# Mutational series of an antibody Fv against an Enterococcus DUF1450 protein

## Starting design

The starting design is an antibody Fv that lies across the strands and adjoining loops of a DUF1450 domain-containing protein from Enterococcus. All structures and effects described here are computed predictions, and none was measured.

Target sequence: MKPLIEFCEQNLSRQGNILLEDEELKEKADFLITSCLSMCELCGQKLFVMVEGEVIIADTTAELLEKVKSAIREWDEF

Starting Fv: VH: QVQLVQSGAEVKKPGASVKVSCKASGYTFTKFAIHWVRQAPGQGLEWMGYIEPEKGDTKYNEKFKGKATMTSDTSASTAYMELSSLRSDDTAVYYCARGTYHTPSTFLVWGQGTTVTVSS VL: DIVMTQSPSTLSASVGDRVTITCKASQSIGNNLAWYQQKPGKAPKLLISDQLSFLSGVPSRFSGSGSGTEFTLTISSLQPDDFATYFCQQDYSDPLTFGQGTKLEIK

Numbering is sequential along each chain, and Fv residues are marked heavy or light.

In CDR-H3, heavy Y101 and H102 hydrogen-bond through their backbones to target E6 and rest against target M50, while heavy R98 forms a salt bridge with target E52. CDR-H1 covers target E52 to E54, and the heavy N-terminus meets target M1. In CDR-L2, light S53, F54 and S56 pair backbone to backbone with the target strand at F31 and I33. Each variant is compared with the parent sequence, the best design up to that point.

## Light Q51E+S53P

The predicted effect of light Q51E+S53P on binding is detrimental. In the parent, the backbones of light Q51 and S53 bond to target T34 and I33, respectively. The variant cannot be placed reliably, so its contacts are unknown. Proline lacks an amide hydrogen and may disturb strand pairing, but neither mutation is tested alone. Both are discarded.

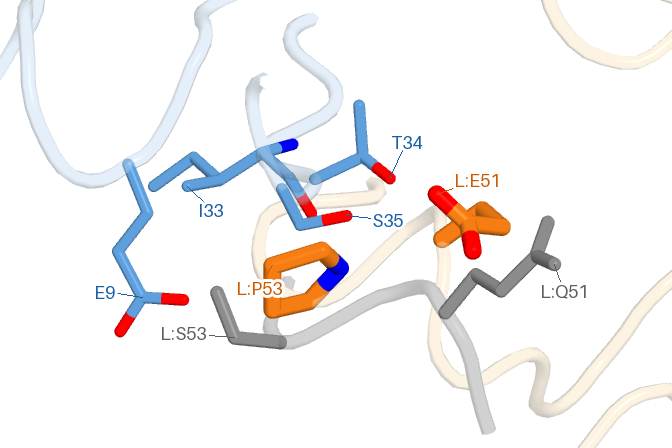
Light Q51E+S53P laid onto the parent's pose, with old side chains gray, new ones orange, and target E9, I33, T34 and S35 blue. In every panel, a dashed line is a polar contact in that particular model; the description keeps to bonds found in a majority of the models.

## Heavy T28A

When heavy T28A is applied, binding should remain about the same. Threonine only grazes target E54, and alanine is similarly marginal beside target E54 and W75. Heavy Q1 loses its hydrogen bond to target M1 without evident cost. The threonine apparently contributes little, and the parent sequence stands.

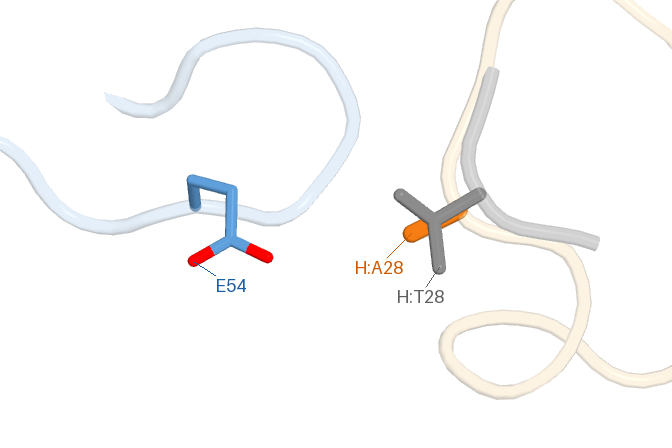
Heavy T28A beside target E54.

## Heavy T28R

With heavy T28R installed, the Fv is predicted to be a superior binder. A glancing contact with target E54 becomes a salt bridge, and heavy K31 also settles against that glutamate. Arginine probably supplies the reach and positive charge that threonine and alanine lack. This variant becomes the parent sequence.

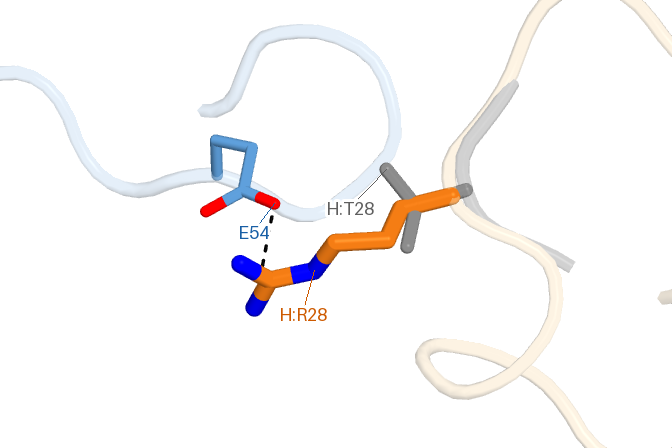
Heavy T28R beside target E54.

## Light S56R

Following light S56R, the modelled complex is less stable. Arginine retains main-chain pairing with target F31 and reaches target K26, bonding to its backbone. However, it gives up serine's contact with target D30 and additional hydrogen bond to the target F31 backbone. A short hydroxyl side chain seems better suited to this strand edge, and serine is retained.

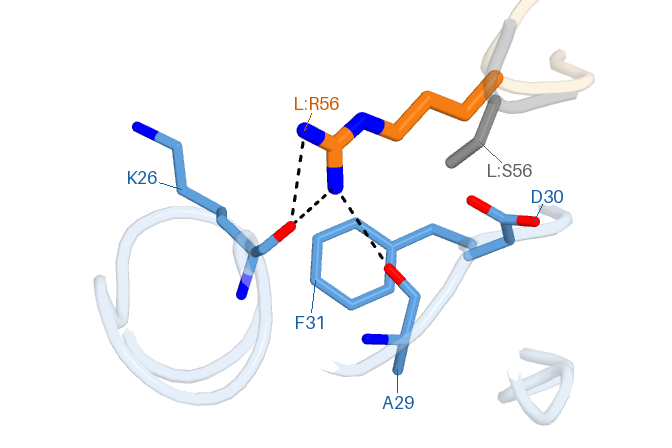
Light S56R with target K26, A29, D30 and F31.

## Heavy K31N

The computed effect of heavy K31N on binding is favorable. Lysine's salt bridge with target E54 gives way to hydrogen bonds with that residue and the backbone of target E52. With heavy R28 already pairing with the glutamate, a short amide that also engages the loop backbone may be worth more than another positive charge. The mutation is carried forward.

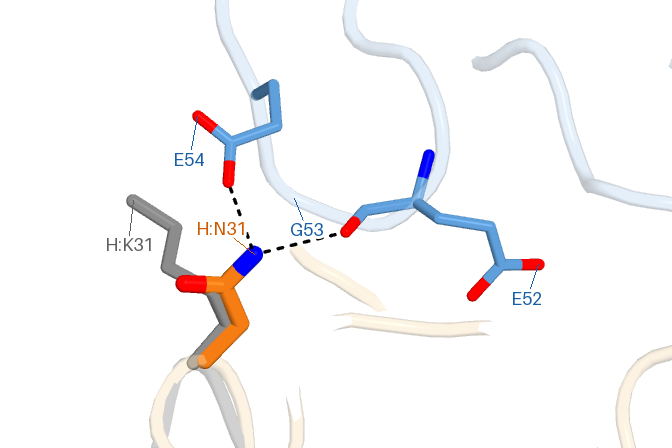
Heavy K31N with target E52, G53 and E54.

## Light S56T

When light S56T is applied, the hold on the target should persist essentially unchanged. Threonine reproduces serine's contacts with target D30 and F31, consistent with the hydroxyl being the useful feature. A backbone hydrogen bond from light Q51 to target T34 is lost. The parent sequence keeps serine.

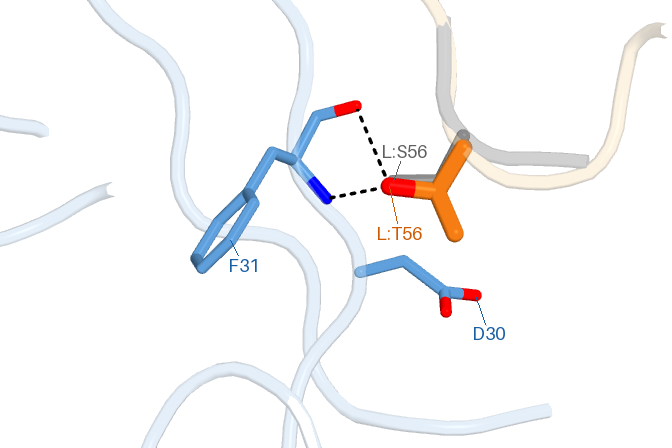
Light S56T with target D30 and F31.

## Heavy Y27W + light F54M

With heavy Y27W + light F54M installed, the Fv is expected to be a roughly equivalent binder. Tryptophan only brushes target E52, against which tyrosine lies closely, whereas methionine preserves phenylalanine's contacts with target F31 and I33. Elsewhere, heavy N31 gains contact with target G53, and light S53 loses a hydrogen bond to target E9. These changes may be minor or may offset each other. Neither mutation is kept.

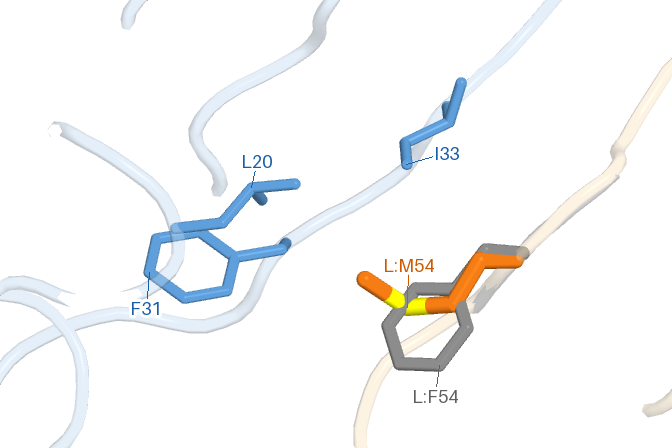
Light F54M with target L20, F31 and I33.

## Light L52H

Following light L52H, the complex is predicted to be more stable. Both leucine and histidine sit against target L32, so the contacts do not explain the gain. Histidine enters the parent sequence.

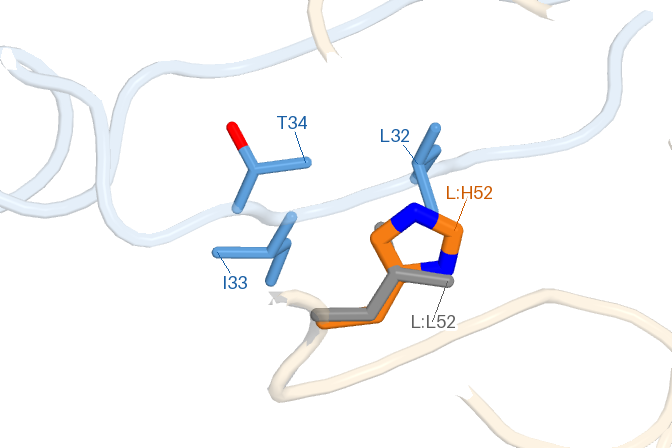
Light L52H with target L32, I33 and T34.

## Heavy T100N

Heavy T100N has a detrimental effect on modelled binding. Threonine touches target L4 and L32 and hydrogen-bonds to target E6. Asparagine lies against target L4 and E6 but loses both that bond and the target L32 contact, and the heavy G26 backbone no longer bonds to target W75. Threonine's methyl and hydroxyl groups likely match this partly nonpolar, partly acidic patch better, and it stays.

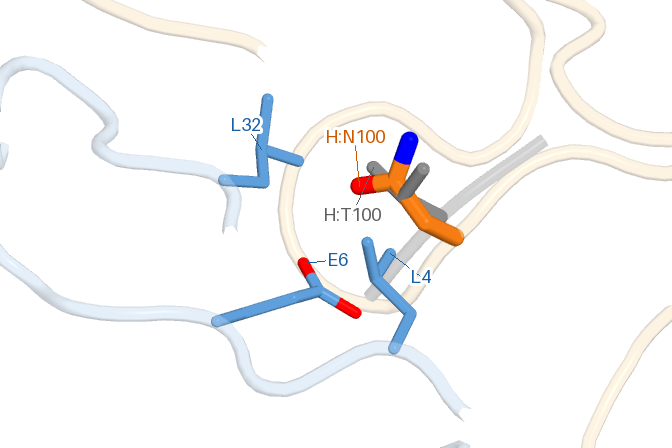
Heavy T100N with target L4, E6 and L32.

## Heavy H102L+L108Y

When heavy H102L+L108Y is applied, contact with the target should strengthen. At heavy 102, leucine keeps the backbone bond to target E6 and the contacts with target T34 and M50. It trades histidine's side-chain interactions with target E6 and C36 for contact with target C8 and M39. At heavy 108, tyrosine still lies against target M1 and L4 and adds a hydrogen bond to target D30. Heavy Y101 also gains contact with target V55.

Leucine plausibly suits the nonpolar, sulfur-rich surroundings, while tyrosine can extend a hydroxyl to the aspartate. Their contributions cannot be separated, and both are carried forward.

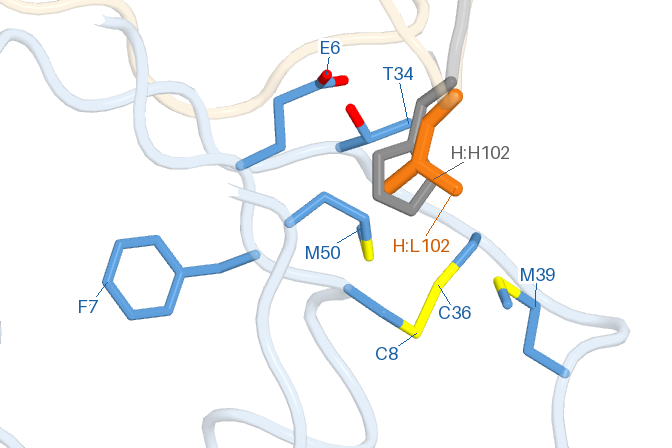
Heavy H102L with target E6, C8, T34, C36, M39 and M50.

## Light H52F

With light H52F installed, the Fv is predicted to be an inferior binder. Phenylalanine meets target L32 and T34, as histidine now does, although light S56 loses its close fit against target F31. The local contacts offer no clear explanation. Since histidine outperforms both leucine and phenylalanine, its polarity may matter, and it is retained.

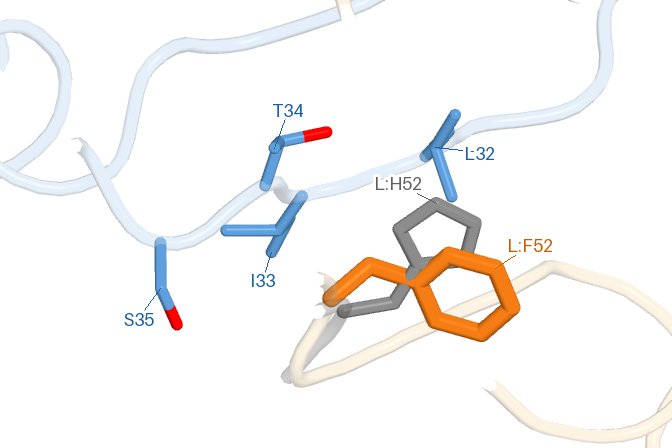
Light H52F with target L32, I33, T34 and S35.

## Heavy Y101L

Following heavy Y101L, the modelled complex is far less stable. Leucine preserves the backbone bond to target E6 and the contacts with target M50 and G53, but does not reach target V55. Tyrosine's long, flat ring probably covers this surface more completely. The mutation is discarded.

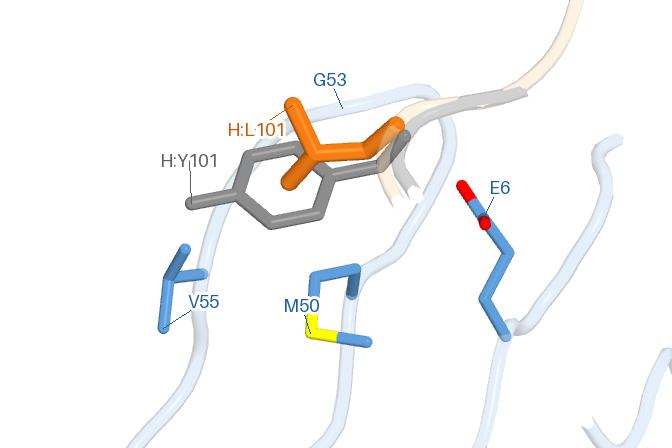
Heavy Y101L with target E6, M50, G53 and V55.

## Heavy Y101V

The predicted effect of heavy Y101V on binding is detrimental. Valine likewise loses target V55 while keeping tyrosine's other partners, again suggesting a need for the ring's reach. It also leans against target E6, and heavy N31 gains contact with target G53, which may explain why the penalty is smaller than for leucine. Tyrosine remains.

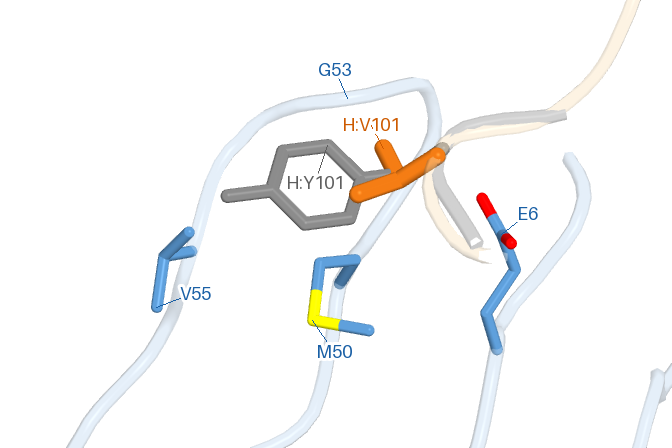
Heavy Y101V with target E6, M50, G53 and V55.

## Light Q51Y+S53L

When light Q51Y+S53L is applied, binding should weaken. In the parent, light Q51 and S53 make main-chain hydrogen bonds with target S35 and I33, respectively. Tyrosine finds no lasting contact, and leucine touches target I33 and T34 without the bond. Heavy Q1 also loses its bond to target M1. Lost strand pairing is a likely cause, although neither mutation can be singled out. The parent sequence is unchanged.

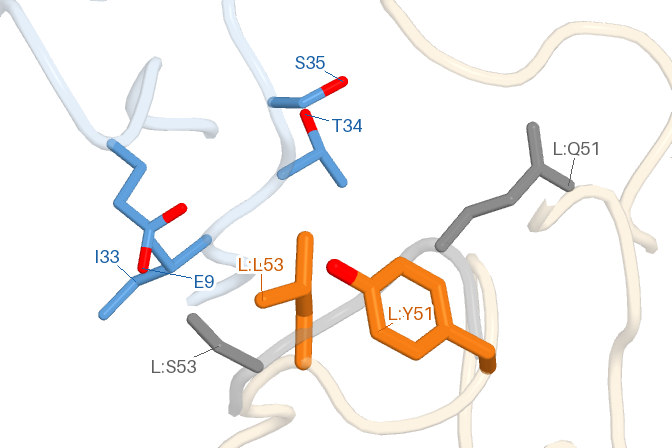
Light Q51Y+S53L with target E9, I33, T34 and S35.

## Light H52F+L55H

With light H52F+L55H installed, the Fv is expected to be a far inferior binder. Light 52 keeps its contact with target L32 but loses target T34, while histidine replaces leucine against target L32 at light 55. The penalty exceeds that of light H52F alone, suggesting that a polar ring at light 55 is a poor partner for the target leucine, at least in this combination. Neither mutation is kept.

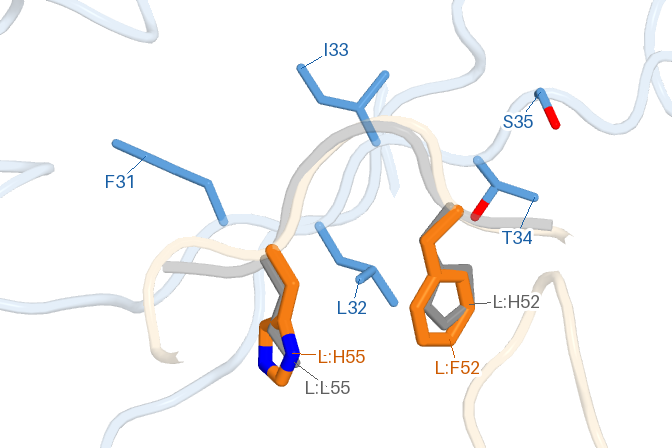
Light H52F+L55H with target F31, L32, I33, T34 and S35.

## Final design

The best design carries heavy T28R+K31N+H102L+L108Y and light L52H. Its predicted binding is far better than that of the starting Fv, and its interface is modelled with confidence.

Final Fv: VH: QVQLVQSGAEVKKPGASVKVSCKASGYRFTNFAIHWVRQAPGQGLEWMGYIEPEKGDTKYNEKFKGKATMTSDTSASTAYMELSSLRSDDTAVYYCARGTYLTPSTFYVWGQGTTVTVSS VL: DIVMTQSPSTLSASVGDRVTITCKASQSIGNNLAWYQQKPGKAPKLLISDQHSFLSGVPSRFSGSGSGTEFTLTISSLQPDDFATYFCQQDYSDPLTFGQGTKLEIK

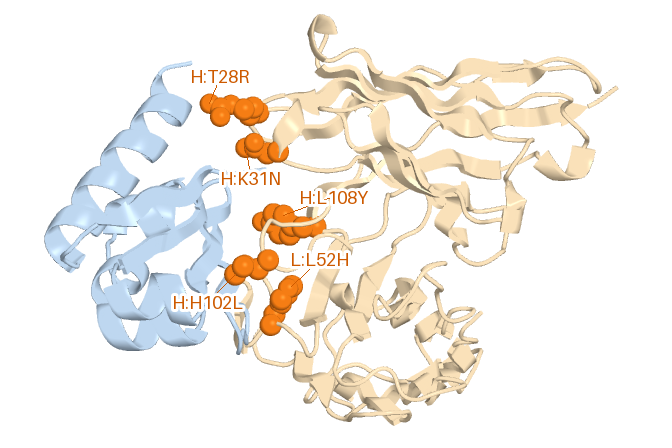
The whole final complex, with the target pale blue, the Fv pale orange and side chains that differ from the start as orange spheres.

## What the target wants from a binder

At the center of the site, the predictions favor a CDR-H3 whose backbone bonds to target E6, with threonine at heavy 100 and a tyrosine at heavy 101 that spans target M50, G53 and V55. Leucine at heavy 102 and tyrosine at heavy 108 are favored as a pair. At acidic target E52 and E54, the preferred partners are arginine at heavy 28 and a neutral amide at heavy 31, alongside the unvaried heavy R98.

Along target F31 to S35, the predictions favor intact backbone pairing with CDR-L2, histidine at light 52, a small hydroxyl side chain at light 56, and probably nonpolar residues at light 54 and 55. They disfavor smaller aliphatic residues at heavy 101, asparagine at heavy 100, arginine at light 56, the paired substitutions tried at light 51 and 53, and phenylalanine at light 52, especially with histidine at light 55.